# Side-chain replacements in a nanobody against a HIT domain-containing protein

The starting design was a 120-residue nanobody that rested its CDR2, its CDR3 and part of its framework against a HIT domain-containing protein from the Patescibacteria group. All structures and binding effects described here were computed, not measured.

Target sequence: MENCIFCKIVKNQVHSLRVYEDEETIAFMELSPSAPGHVMVISKKHGKSIFDYEGKDLGVLMDTVSKVAKKQEKALNSDSITIGINHLEKKGVPHLHIHLIPRWENDKGGIIQSIVKNIPRQSREEIAEKIKKA

Starting nanobody: EVQLLESGGGEVQPGGSLRLSCAASGFTVSSYHVSWYRQAPGKQREWVSVIFPSGFTDYAESVKGRFTISRDNAKNTLYLQMSSLRAEDTAVYYCARERQLFPILIAESWGQGTLVTVKP

Predicted structure:
Amino acid sequence: MENCIFCKIVKNQVHSLRVYEDEETIAFMELSPSAPGHVMVISKKHGKSIFDYEGKDLGVLMDTVSKVAKKQEKALNSDSITIGINHLEKKGVPHLHIHLIPRWENDKGGIIQSIVKNIPRQSREEIAEKIKKA
Amino acid sequence: EVQLLESGGGEVQPGGSLRLSCAASGFTVSSYHVSWYRQAPGKQREWVSVIFPSGFTDYAESVKGRFTISRDNAKNTLYLQMSSLRAEDTAVYYCARERQLFPILIAESWGQGTLVTVKP
Repeated sequence: MENCIFCKIVKNQVHSLRVYEDEETIAFMELSPSAPGHVMVISKKHGKSIFDYEGKDLGVLMDTVSKVAKKQEKALNSDSITIGINHLEKKGVPHLHIHLIPRWENDKGGIIQSIVKNIPRQSREEIAEKIKKA
Repeated sequence: EVQLLESGGGEVQPGGSLRLSCAASGFTVSSYHVSWYRQAPGKQREWVSVIFPSGFTDYAESVKGRFTISRDNAKNTLYLQMSSLRAEDTAVYYCARERQLFPILIAESWGQGTLVTVKP
């Protein structure tokens, strides 16, 4: 919290290029963007991951994601948006942030499922049972 | 060696104006993001304004419309023109050179500050 750089943004202790703000959430420009208009959406409440928030707070966060995504589409005329969370990442700010990355047909990027190449050796049925019993 | 020297602070009545200066040495002001911050008594330091190498400027909501950041590249000096001053603007004002520290800018070099006091 005190050493969280996103909490410092919320408290206006460091500069951010804000594109949306309300009582619970803020959206601001990524400094090293993956695409034109790459934005991050955060809650003003500190939490490391989705595990640290109640469902109501996650709902508020996703409402902001929807609003910001609409603003990005209108402003940039992108073909689509990749929305994602690097859940429990080891490198990165330990404050839940949702990436909103505008996409174009020729942007040389892929889809989310192509960022991981670890083909399962166990059957889908065996893994499904493990998840259900967890 | 990077140095930043603030000046121009003082006492002023509500509604008054002041211009703060920040003389920079050891780097070229126009090549960096350079900012003003302030720290009121008993509070944490907060960001006030920034000017980008491109000339783009941005302001904290609390000062927007009242403060203007600018620079004089020939003098290698950053300015903050403050007008319509209020009691809540009382603080020590610092200038700073920013560095990109993914995913934000962060102040890496600071001046010693100049005190602005807004009195009734």

Residues were numbered sequentially along each chain, not by an antibody scheme. The nanobody's framework residue W47 formed backbone hydrogen bonds with target N12 and lay against V14 and H15. In CDR2, V50, F52 and D58 surrounded target H15, while F52 and F56 touched L17. In CDR3, Q100 and F102 met the target's E30–S32 loop, and P103 and I104 covered a hydrophobic patch of target I5, F6, I9, V14, M40 and V93.

## D58N

The first candidate put an amide in place of the carboxylate of D58, which hydrogen-bonded to target H15. It was a poorer predicted binder than the start. No reliable pose emerged, but since asparagine nearly matches aspartate in size, the lost charge may have mattered.

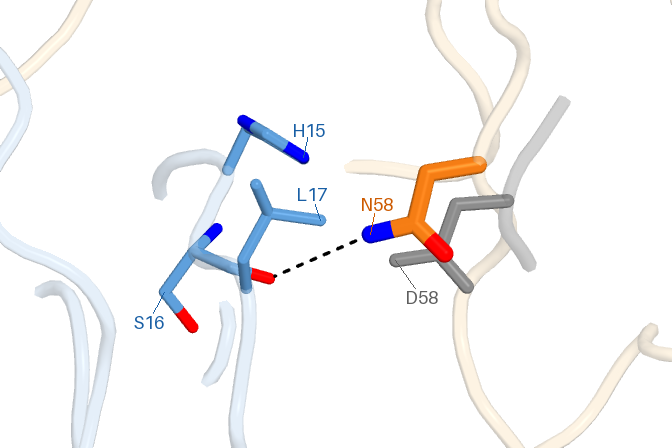
D58N beside target H15, S16 and L17, with the old side chain in gray, the new one in orange and target residues in blue. Here and below, any dashes link polar atoms that lie close in one sampled model; the text follows the consensus of the predictions, so the two can differ.

## F56V

CDR2 residue F56, which lay against target L17, was shortened to valine. Predicted affinity was lower. The complex could not be modelled with confidence; possibly valine was too short to cover the leucine.

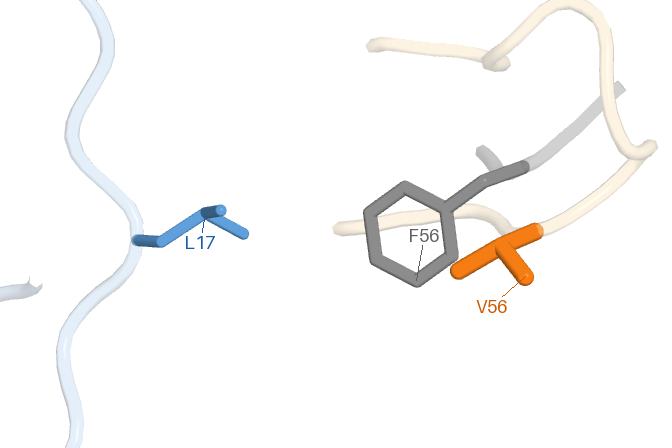
F56V with target L17.

## F52L

Leucine replaced the nanobody's F52, whose ring touched target H15 and L17. This candidate underperformed in silico. Its placement was uncertain, although a branched aliphatic group would plausibly fit against histidine less well than a flat ring.

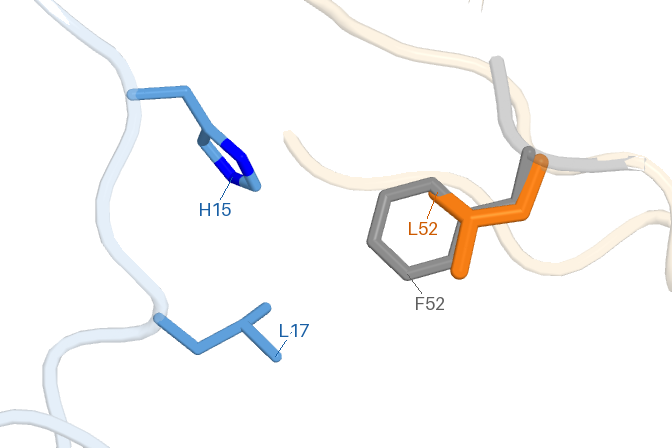
F52L with target H15 and L17.

## D58S

D58, the hydrogen-bond partner of target H15, was changed to serine. The replacement was predicted to diminish binding, so the start remained the working design. No dependable contacts were obtained, but a shorter, neutral side chain may have been unable to reproduce the carboxylate's interaction.

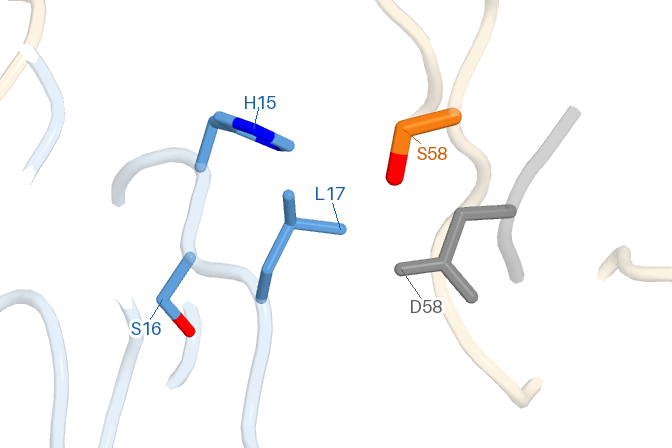
D58S near target H15, S16 and L17.

## I104V

In CDR3, I104 contacted target I5, I9 and V14, and valine trimmed it by one carbon. Predicted affinity was higher, and this candidate became the working design. V104 touched the same residues, so the contacts did not explain the gain. The smaller group may simply have fitted the patch more easily.

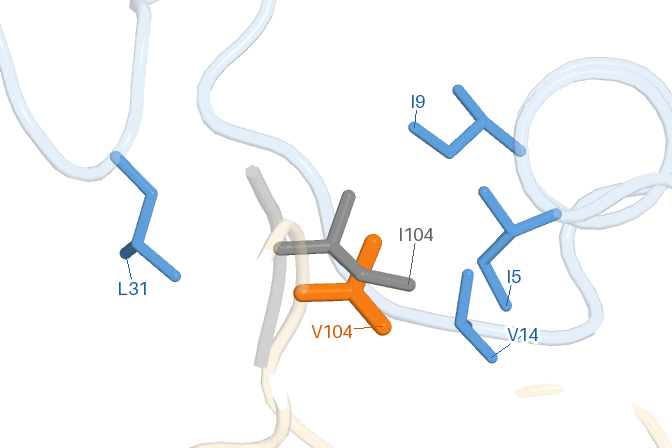
I104V among target I5, I9, V14 and L31.

## P103F

Phenylalanine replaced the neighboring P103, which in the working design sat on target I5, F6 and V93. Predicted binding was about the same, and proline was retained. F103 kept target F6 and V93 and reached E30 and M40 instead of I5. Elsewhere, nanobody F52 met target L17, L105 met L31, and Q100 hydrogen-bonded to S32, which F102 no longer touched. These gains and losses may have balanced out.

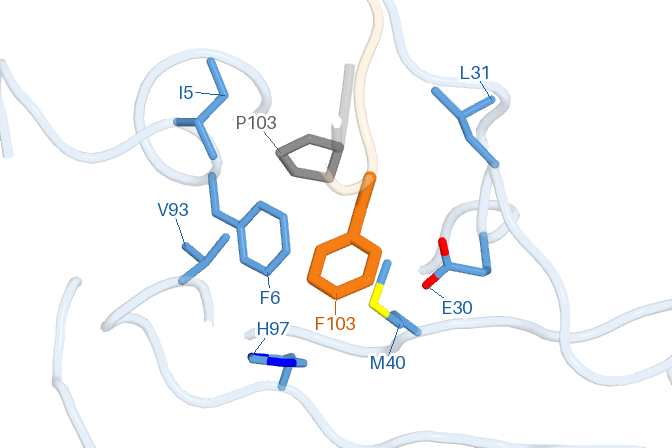
P103F with surrounding target residues, including I5, F6, E30, M40 and V93.

## D58Y

Tyrosine was introduced at D58, which both leaned on target H15 and hydrogen-bonded to it. The change was computed to be strongly unfavorable. No trustworthy pose was found; the ring removed the charge and may also have crowded the histidine's loop.

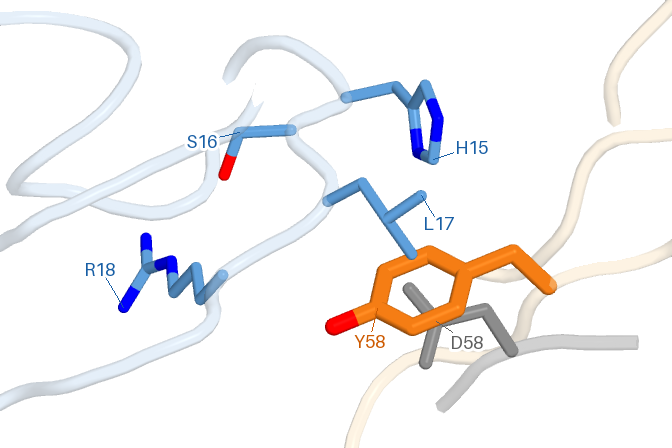
D58Y alongside target H15, S16, L17 and R18.

## D58H

The same aspartate facing target H15 was next exchanged for histidine. Predicted affinity was far lower, and the binding geometry was unresolved. Histidine can form hydrogen bonds, so that ability alone seemed insufficient without aspartate's size and charge.

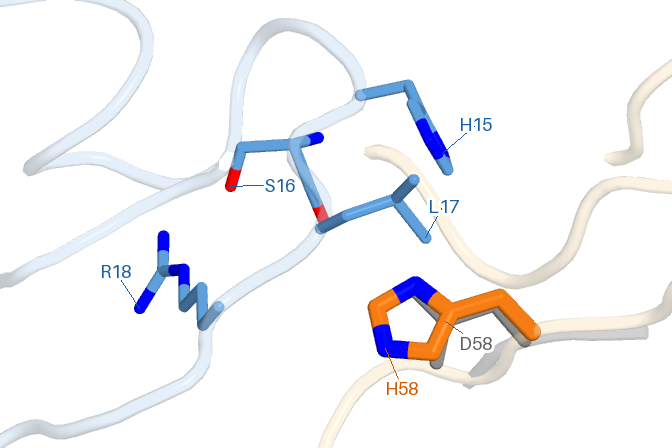
D58H alongside target H15, S16, L17 and R18.

## F52W

Nanobody F52, now touching only target H15, was enlarged to tryptophan. The result was a much poorer predicted binder that could not be placed reliably. The fused rings were perhaps too large for the space beside H15.

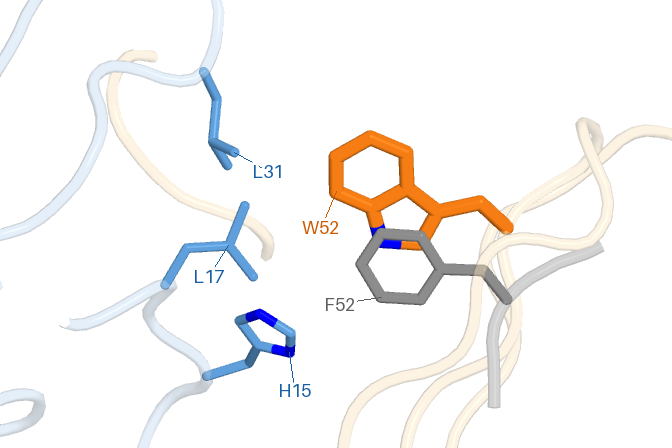
F52W with target H15, L17 and L31.

## Q100N

CDR3 residue Q100 rested on target L31, and asparagine shortened it by one methylene. This was predicted to diminish binding sharply. With no credible pose the cause remained open, but because the amide was conserved, reach or CDR3 conformation may have been responsible.

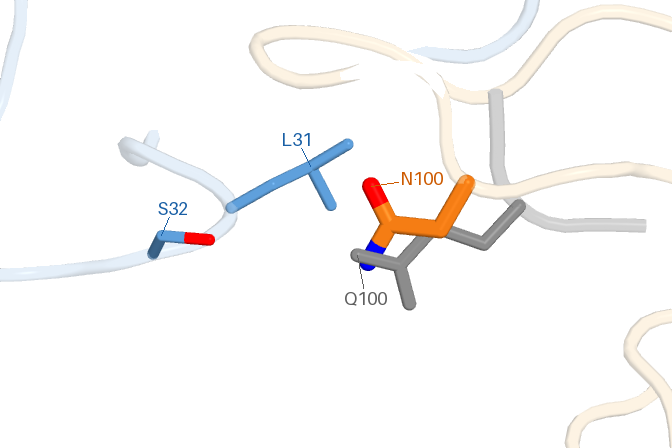
Q100N near target L31 and S32.

## F56H

Histidine took the place of F56, the ring against target L17. Predicted affinity was essentially unchanged, and phenylalanine stayed. H56 only grazed L17, while nanobody F52 gained contact with that leucine and framework Q44 lost a hydrogen bond to target Q13. Given the valine result, a flat ring may have sufficed here, perhaps with F52 compensating.

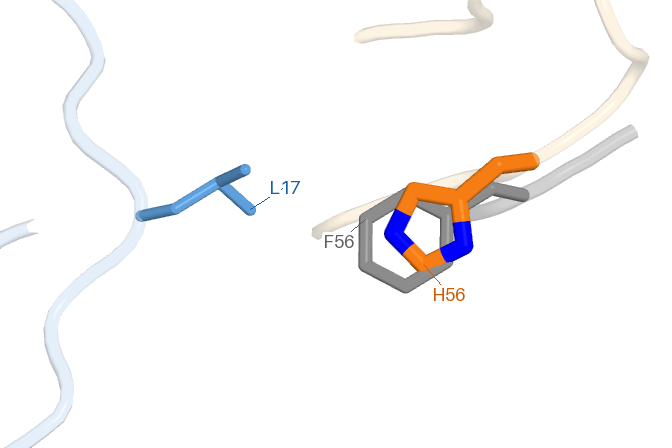
F56H with target L17.

## D58F

Phenylalanine was substituted for D58, the carboxylate bonded to target H15. The candidate underperformed by a wide margin in silico and yielded no convincing complex. Like tyrosine and histidine, it probably added crowding to the loss of charge.

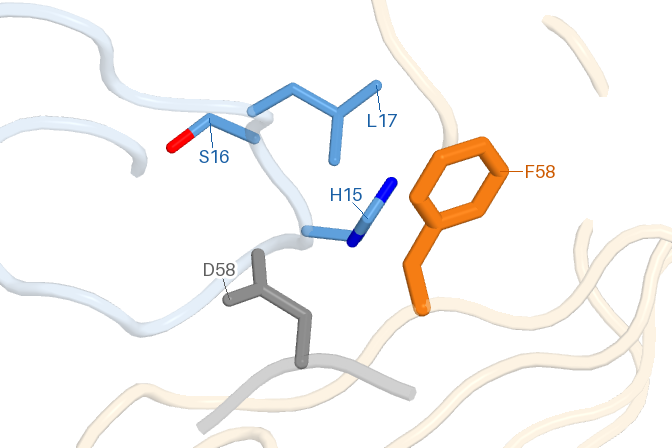
D58F near target H15, S16 and L17.

## V104T

Threonine swapped a methyl for a hydroxyl at V104, which contacted target I5, I9 and V14. The replacement was computed to be unfavorable. T104 kept I5 and hydrogen-bonded to the backbone of target H15, but left I9 and V14, while nanobody Q100 lost target L31. The new bond apparently did not repay the lost hydrophobic contact.

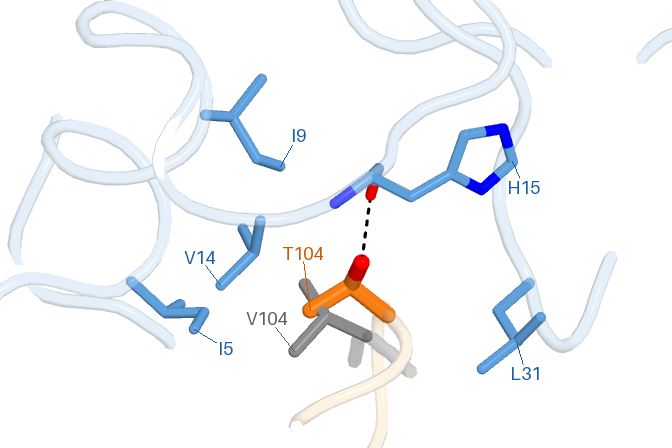
V104T among target I5, I9, V14, H15 and L31.

## F52H

The phenyl ring of F52, lying on target H15, was changed to histidine's imidazole. Predicted affinity was much lower. The pose was too uncertain to interpret, though a smaller, more polar ring may have covered H15 poorly.

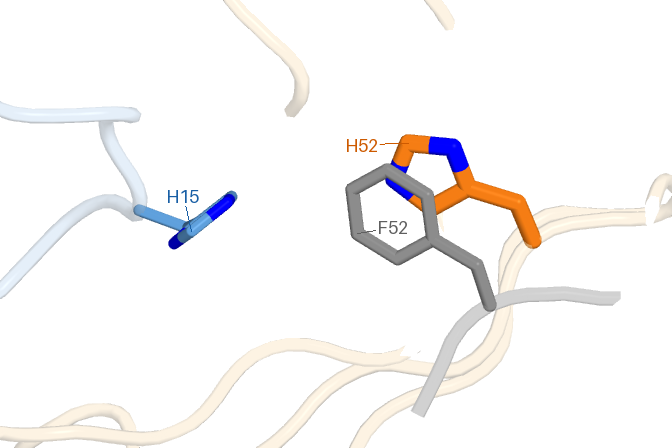
F52H with target H15.

## F52Y

Tyrosine added a hydroxyl to the same F52 ring against target H15. This candidate outperformed the working design in silico and was carried forward, together with I104V. Y52 hydrogen-bonded to H15, while nanobody D58 lost its own bond to that residue and V104 lost contact with target I9. Unlike leucine, tryptophan or histidine, tyrosine preserved the phenyl shape, which probably let it add a polar group without spoiling the fit.

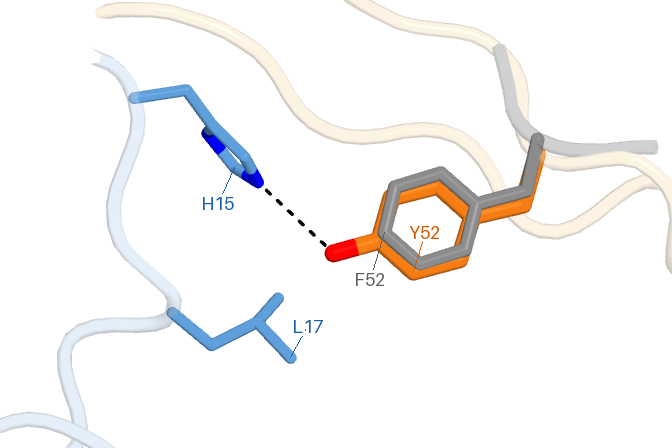
F52Y with target H15 and L17.

## D58I

Isoleucine replaced D58, which still touched target H15 but no longer hydrogen-bonded to it. The candidate was a far poorer predicted binder, with no well-defined pose. Aspartate's value therefore seemed to extend beyond one modelled bond, perhaps to its charge and compactness.

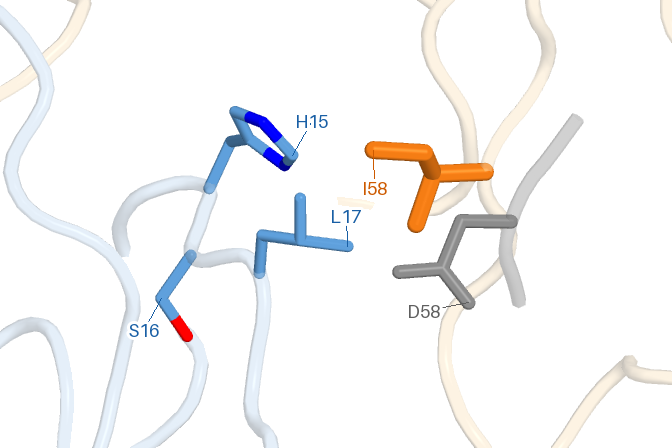
D58I near target H15, S16 and L17.

## L105Y

CDR3 residue L105, which lay against target L31, was changed to tyrosine. The replacement was predicted to boost binding and was kept. Y105 also contacted L31, and the hydrogen bond to target H15 passed from nanobody Y52 back to D58. A broader surface against the leucine or the rearrangement around H15 could have produced the gain.

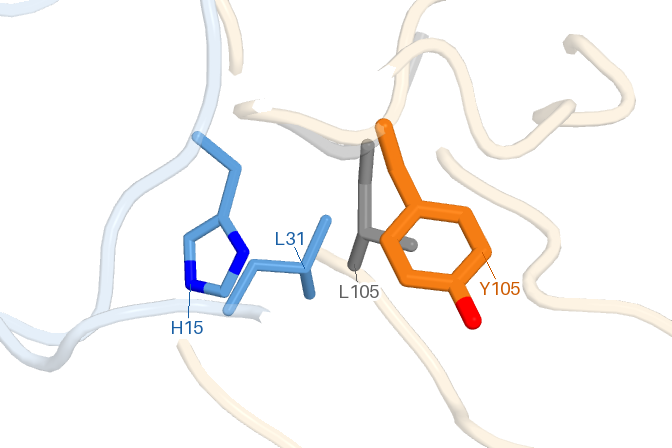
L105Y with target H15 and L31.

## F52Y+I104V+L105Y

The best design overall carried F52Y+I104V+L105Y. It was a far better predicted binder than the start, although its interface was modelled with only moderate confidence.

Final nanobody: EVQLLESGGGEVQPGGSLRLSCAASGFTVSSYHVSWYRQAPGKQREWVSVIYPSGFTDYAESVKGRFTISRDNAKNTLYLQMSSLRAEDTAVYYCARERQLFPVYIAESWGQGTLVTVKP

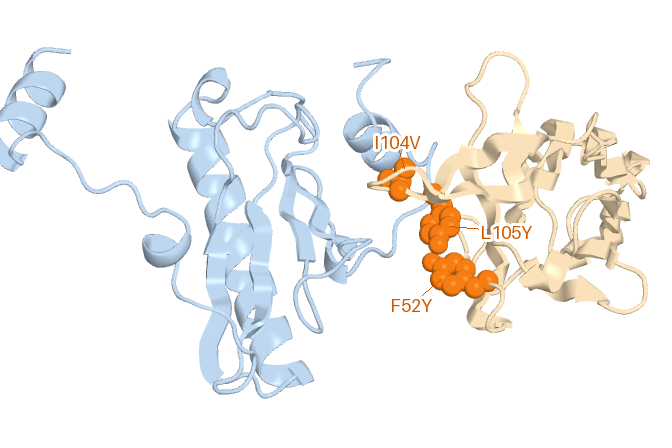
The whole final complex, with the target in pale blue, the nanobody in pale orange and the side chains of F52Y+I104V+L105Y as orange spheres.

The predictions favored enclosing target H15 with nanobody W47, V50, Y52 and D58, with the W47 backbone also bonded to target N12. Position 58 called for aspartate: small neutral side chains were unfavorable, and rings or isoleucine much more so. Position 52 preferred a single six-membered aromatic ring, tyrosine above phenylalanine, even though the tyrosine's hydrogen bond was absent from the final model. Position 56, by target L17, accepted phenylalanine or histidine but not valine.

In CDR3, the predictions favored a compact, nonpolar valine at 104 against target I5, I9 and V14, over both the larger isoleucine and the polar threonine. Position 103 tolerated either proline or phenylalanine on target F6 and V93. Target L31 was best served by tyrosine at 105 and glutamine at 100, where shortening by even one carbon was strongly disfavored.